Side-chain requirements for a minibinder against a Nocardioides family 28 glycosyl transferase

The starting design is an 88-residue minibinder that lays two helices across a mostly helical surface of its target, a family 28 glycosyl transferase from Nocardioides.

Target sequence: MSAPLVVAMVGTDHHPFDRLVGWLDRLAASLGPRAEIVVQHGHSVRPQVASGVEFVDQEQLTDLLDRAAVVVCHGGPGTIMDARRAGHVPVCVPRDPSRGEHVDAHQERFAAVVEDAGVVRLATDFPALADQVAATLRARGPQADVTEIEAAAEESAARFARQIDPVVGRPVRRVRSVRRALLSRVAR

Starting design: SESMEENKEILSFLEQLLDITRYFIVMIKIIIKRVEKRLKETKDKEERKRLERRLDRLEDILDSLQDYEMELEEEIDEIKEIMEEEKS

Co-folded model of the target and the binder:
Amino acid sequence: MSAPLVVAMVGTDHHPFDRLVGWLDRLAASLGPRAEIVVQHGHSVRPQVASGVEFVDQEQLTDLLDRAAVVVCHGGPGTIMDARRAGHVPVCVPRDPSRGEHVDAHQERFAAVVEDAGVVRLATDFPALADQVAATLRARGPQADVTEIEAAAEESAARFARQIDPVVGRPVRRVRSVRRALLSRVAR
Amino acid sequence: SESMEENKEILSFLEQLLDITRYFIVMIKIIIKRVEKRLKETKDKEERKRLERRLDRLEDILDSLQDYEMELEEEIDEIKEIMEEEKS
């Protein structure tokens, strides 16, 4: 029996995300033979303990996600959606603006929205990452059928659609104003 | 300038929300299509009523997502226009 596969998509941004690669190496050392970790690391430092792949094309990505027991991601929407289409709720480790990781506070707003909708499970420190990966490995079973995948998508869509909650107020002021006006007309 | 950089950051955030919104629109439309097919095939009265209620909920979700998509597209367009003018 081969060990379950953890697929981690660190991303393709030209700005490295070496913290996540370091956490994944630490995780790989901790799990030892209990799991195989494959890290798509792009421009980030190559992992020393986990297996590394610099870049993948779409076919390779689909194969990895289909075989994965757990998906870890950096939180880009494309990567999140790829994981969701393959039936995973990914463990998302977002870049941190306070650590000079080339994002701003709006990344925190986006992360909060997708976590609140159940689109991802956030891990903002190493213990959280380790706990969430371990929990997912223990819970893993047969691939979810289409009905289960669709039910999960419906629930997340409903939660997401209910959100009018900008973490930073000014950028979405117009959106809130239009929605408020529309709701006022309906209530009359 | 700082204004241009702030607009780039806001644009990125809105585009990420739009990507997720469009993903859910596609998924909900697929589910609606499957429920509509099942509704045409089933003759059981109680099952038909359940499917009709589910379809109503799905359509409400879709309407909300499409409103959100439109609002996001409008805001993105406005920010892009401002940024193009600032480049001039």

On the binder's first helix, F13, L17, I20 and F24 cover a nonpolar patch around target F110 and F160. The second helix follows the target from E154 to A161. All structures and binding outcomes described here come from computation, and none was measured. Each round alters the parent sequence, meaning the best design so far.

In round 1, I20->A/R34->H ranks far worse than the starting design. Alanine still touches target F110 and F160 but no longer reaches P77 and M81, while histidine replaces a salt bridge to target E150 with a hydrogen bond. The pose shifts, and either change could be responsible.

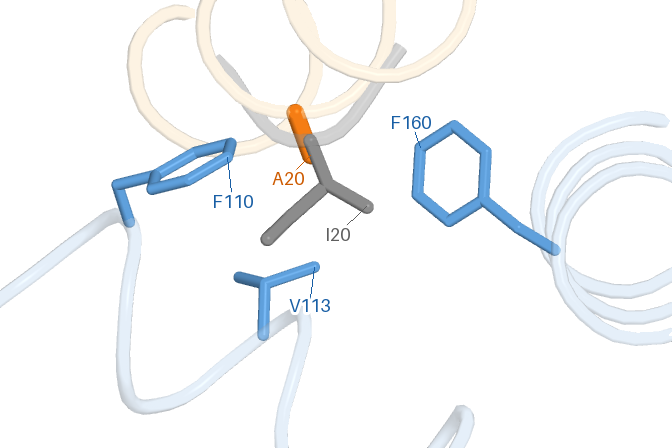
I20->A near target F110, V113 and F160, with the old binder laid onto the new pose; the old side chain is gray, the new orange and target residues blue. Throughout, dashed lines are the polar contacts of just the one model drawn; the text goes by what most predictions agree on, which may be fewer bonds.

Round 2, L14->M/R54->Q, leaves the ranking about level. Binder position 14 has no steady contact either way, and glutamine gives up the salt bridge to target E154, which therefore seems dispensable here. The parent sequence is kept.

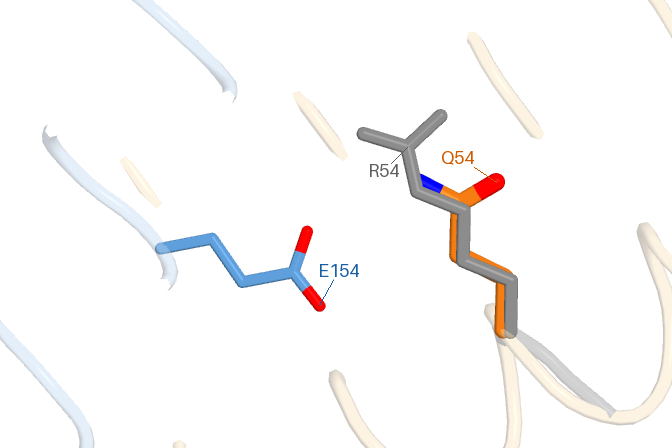
R54->Q beside target E154, with the old binder laid onto the new pose.

R54->E/E71->R, in round 3, is strongly disfavored by the calculation. The new arginine forms a salt bridge with target D165 and a hydrogen bond to the backbone of V168, but the new glutamate lies near target E154, and the binder moves. Repulsion may cost more than simply losing a salt bridge, although the two changes are not separated.

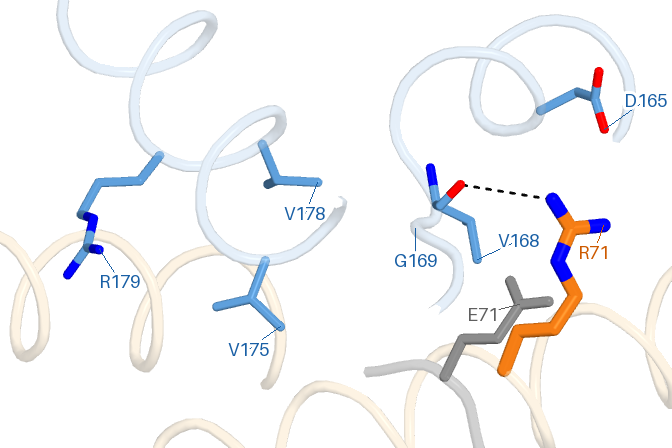
E71->R with target D165, V168 and V175.

Round 4 tries F13->W/R34->H and gives a large predicted loss. The original residues rest against target H106, R109 and F110 and pair with E150, respectively, whereas the variant cannot be placed with confidence. Tryptophan may be too bulky, but R34->H, shared with round 1, is also suspect.

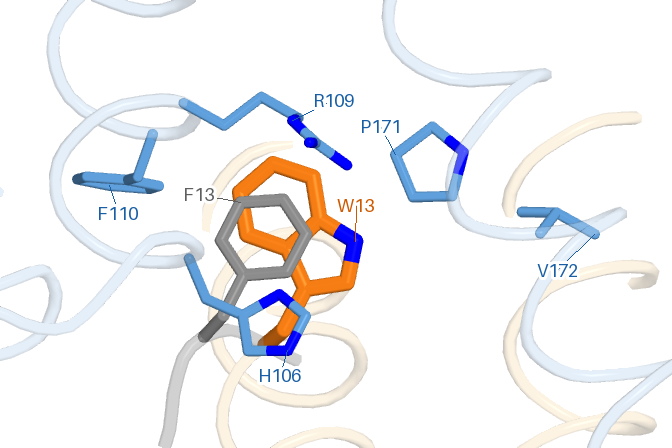
F13->W with target H106, R109 and F110.

In round 5, E9->Q/L17->F underperforms badly in silico. Glutamine removes a like-charge pairing with target D104 and touches H106 instead. Phenylalanine keeps the leucine's contacts with target F110 and F160 and adds V113 and I164. These contacts do not explain the loss, though the rigid ring may crowd the patch.

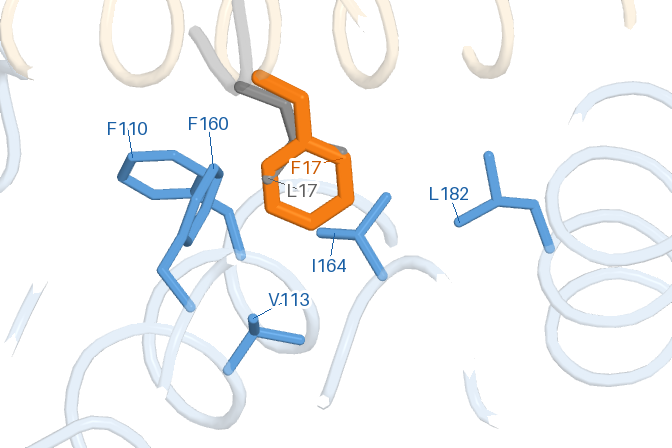
L17->F among target F110, V113, F160 and I164.

The pair in round 6, I20->V/L58->N, is predicted to impair binding. In a shifted pose, valine loses target P77 and M81, while asparagine adds a hydrogen bond to target E154. That bond apparently fails to repay the nonpolar surface removed at one or both positions.

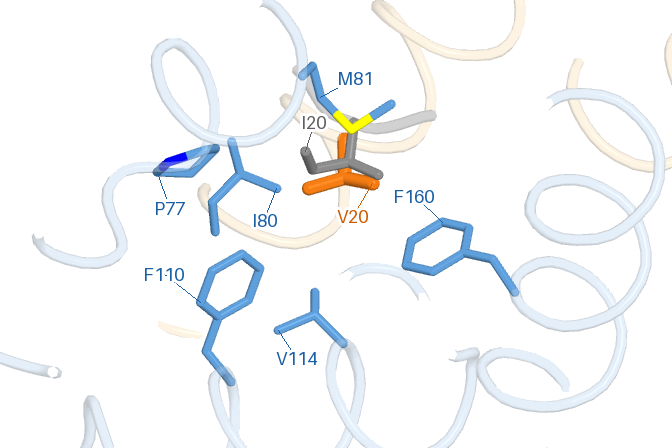
I20->V with target P77, M81, F110 and F160.

Round 7 introduces F24->S/I61->H, which ranks far worse. In the parent sequence, the phenylalanine lies against target V119, S156, A157 and F160, and the isoleucine covers target A157 and A158. No reliable pose emerges for the variant, plausibly because polar side chains suit this largely nonpolar surface poorly.

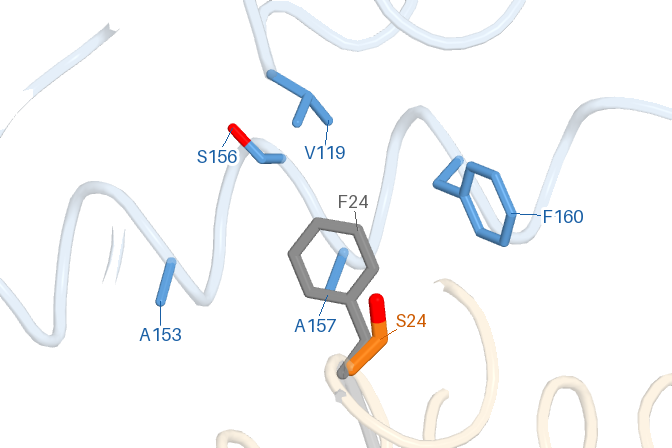
F24->S near target V119, A157 and F160, with the variant laid onto the earlier pose.

In round 8, E9->G/I10->Y is favored by the calculation. Glycine removes the acid beside target D104, and tyrosine settles against target H106, which isoleucine only grazed. As the pose adjusts, binder E6 gains a hydrogen bond to that histidine, and binder Y23 and F24 reach target G78 and M81, respectively. Less repulsion and better packing may both contribute. Both changes enter the parent sequence.

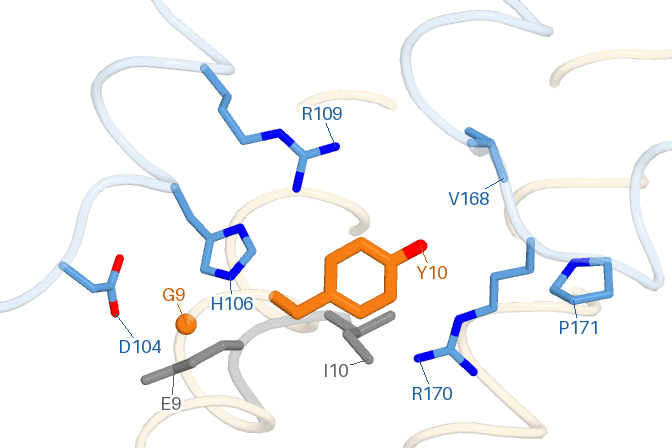
E9->G/I10->Y with target D104, H106 and R109.

Round 9, Y68->A/I82->E, yields a predicted gain. Alanine touches target I164 as tyrosine did, and binder position 82 stays off the interface. Elsewhere, binder R54 adds a salt bridge to target E150, while binder E6 and I61 gain packing against target H106 and E154, respectively. A smaller residue at 68 may let the helices seat better, but its effect is not isolated. Both changes are carried forward.

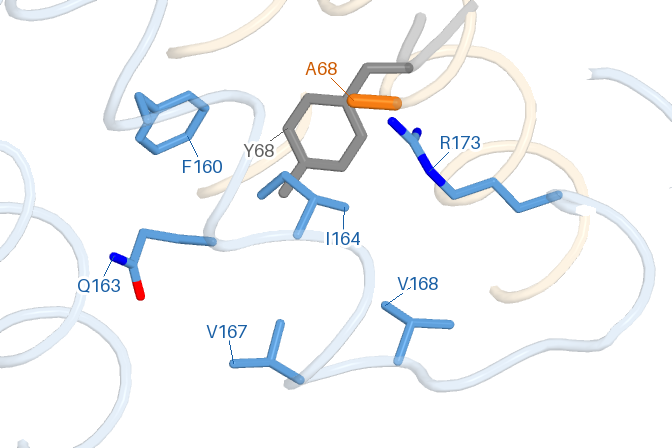
Y68->A with target F160, I164 and V168.

With F13->H/M70->Q, round 10 ranks far below the new parent sequence. Histidine keeps target H106, R109 and F110, even hydrogen bonding to the H106 backbone, but loses V167. The binder shifts, parting its E6 from target H106 and its L17 from target I164. Since binder position 70 makes no lasting contact, the smaller, more polar ring at 13 is the likelier cause.

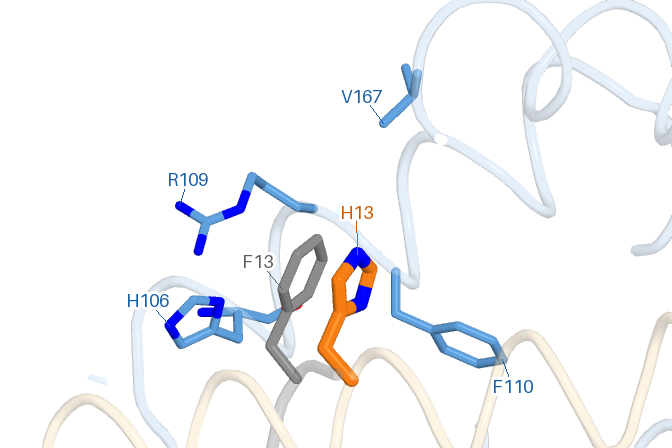
F13->H with target H106, R109, F110 and V167.

The calculation strongly disfavors Q16->L/L65->F in round 11, and the resulting pose is uncertain. Leucine cannot make the glutamine's hydrogen bond to target Q107, and phenylalanine may be too large for the place where binder L65 met target A161. Either could account for the result.

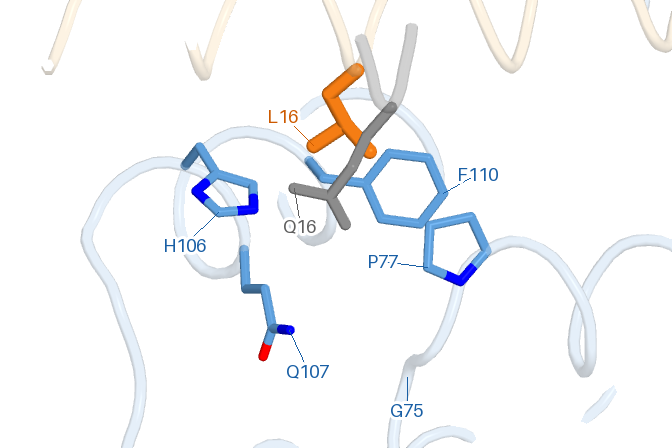
Q16->L with target P77, Q107 and F110.

Round 12 combines I20->V/K87->E, ranks about the same and is not adopted. Valine loses target M81 but this time retains P77 along with F110 and F160. Binder position 87 stays clear of the target, and binder E78 gains a salt bridge to target R173. This tolerance of valine casts suspicion on L58->N in round 6, although the parent sequence was different then.

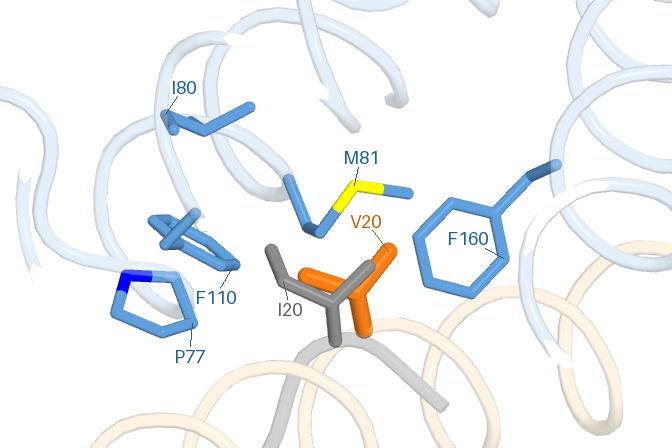
I20->V among target P77, M81, F110 and F160.

A large predicted loss follows L65->E/E71->G in round 13. Glycine removes an acid near target D165, but also its packing against D165 and V168, and may loosen the helix. Glutamate puts a charge where leucine covered target A161. With no dependable pose for the variant, these explanations remain tentative.

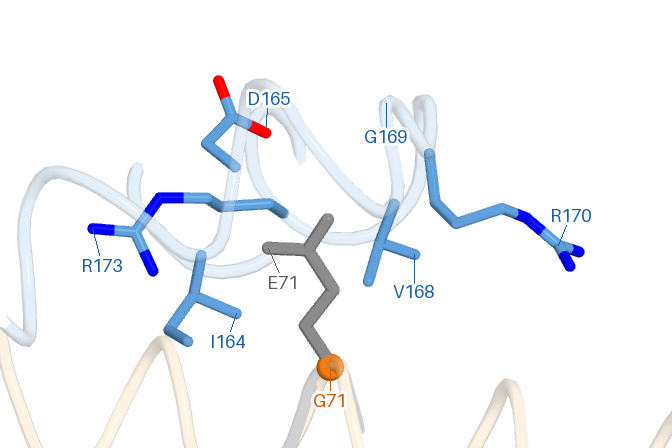
E71->G near target D165 and V168, with the variant laid onto the earlier pose.

In round 14, A68->G/E78->S makes little difference in silico, so the parent sequence stands. Glycine only brushes target I164, and neither residue at binder position 78 has a steady partner. Binder L17 and E71 lose their packing with target I164 and V168, respectively, which suggests that these contacts matter little.

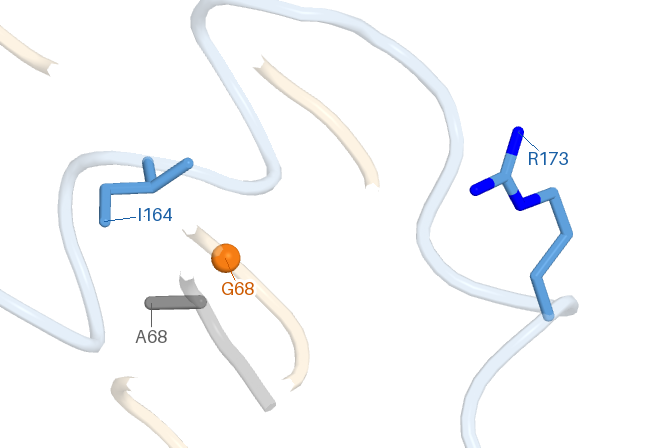
A68->G with target I164 and R173.

F24->W/R54->S ranks worse in round 15. Tryptophan keeps all of the phenylalanine's neighbors and adds target A153, while serine abandons the salt bridges to target E150 and E154. Because losing the arginine was tolerated in round 2, the larger ring may be at fault, though binder R54 had since gained a partner.

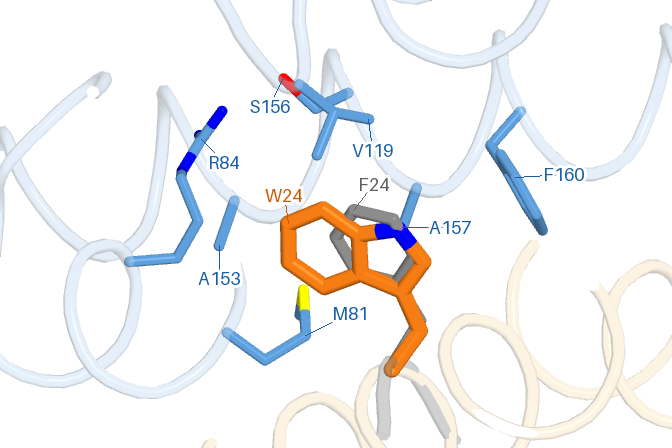
F24->W with target M81, V119, A153 and F160.

Round 16, D67->M/M70->Q, brings no clear predicted gain or loss and is set aside. Neither position engages the target steadily before or after. The tolerance of M70->Q here strengthens the case against F13->H in round 10.

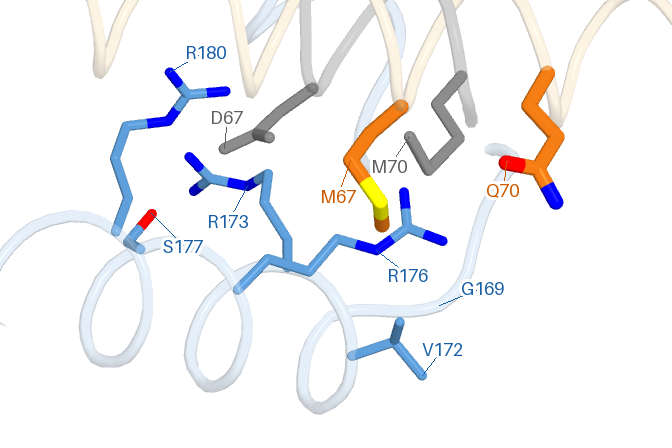
D67->M/M70->Q with target V172, R173 and R176.

In round 17, F24->L/E75->I underperforms in silico. Leucine holds target M81, A157 and F160 but loses V119 and S156, whereas isoleucine touches target V168 as glutamate did. Binder E6 also lets go of target H106. Incomplete filling of the space around binder position 24 is a reasonable inference.

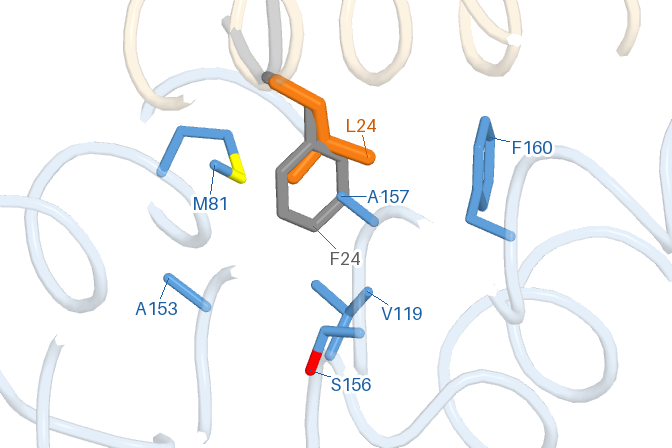
F24->L with target M81, V119, S156 and F160.

Round 18 makes the changes L17->F/R54->Y, which are predicted to impair binding severely. Tyrosine trades the salt bridges to target E150 and E154 for a hydrogen bond and packing with E154. Phenylalanine extends to target V167, but binder Y23 and F24 lose target G78 and M81. Together with round 5, this suggests that a ring at 17 disturbs the fit, although it never appears alone.

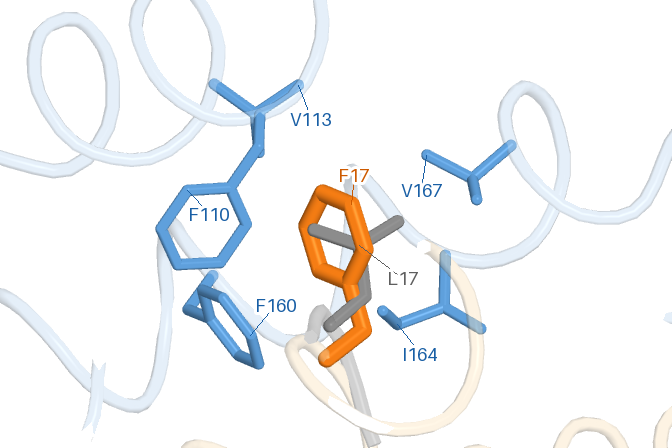
L17->F with target F110, F160, I164 and V167.

The best design overall is that of round 9, which carries E9->G/I10->Y/Y68->A/I82->E, ranks better than the start and has a confidently predicted interface.

Final design: SESMEENKGYLSFLEQLLDITRYFIVMIKIIIKRVEKRLKETKDKEERKRLERRLDRLEDILDSLQDAEMELEEEIDEIKEEMEEEKS

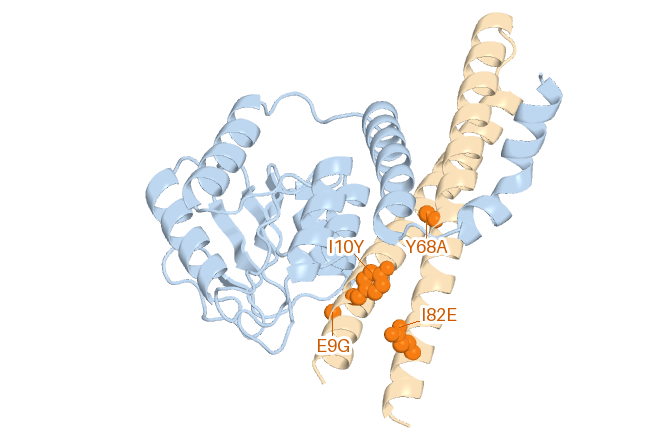
The final complex, with the target pale blue, the binder pale orange and side chains that differ from the start as orange spheres.

Against this target, the predictions favor a closely sized nonpolar face on the binder's first helix, with F13, L17, I20 and F24 covering the patch around target M81, F110 and F160. Phenylalanine is preferred at 13 and 24 and leucine at 17, while 20 can accept valine. Variants with larger rings at 13, 17 or 24 rank worse even when they add contacts, as do those with smaller or more polar residues at 13 or 24. On the second helix, the favored designs keep aliphatic L58, I61 and L65 against target E154 to A161, with a small residue at binder position 68.

Around this core, the predictions favor binder Y10 against target H106, binder Q16 hydrogen bonded to target Q107, and binder arginines at 34, 38 and 54 facing the acidic stretch at target E150 and E154. They argue against binder acids beside target D104 or E154, and against bulk or charge at binder position 65. Because the changes came in pairs, each of these single-position preferences remains an inference.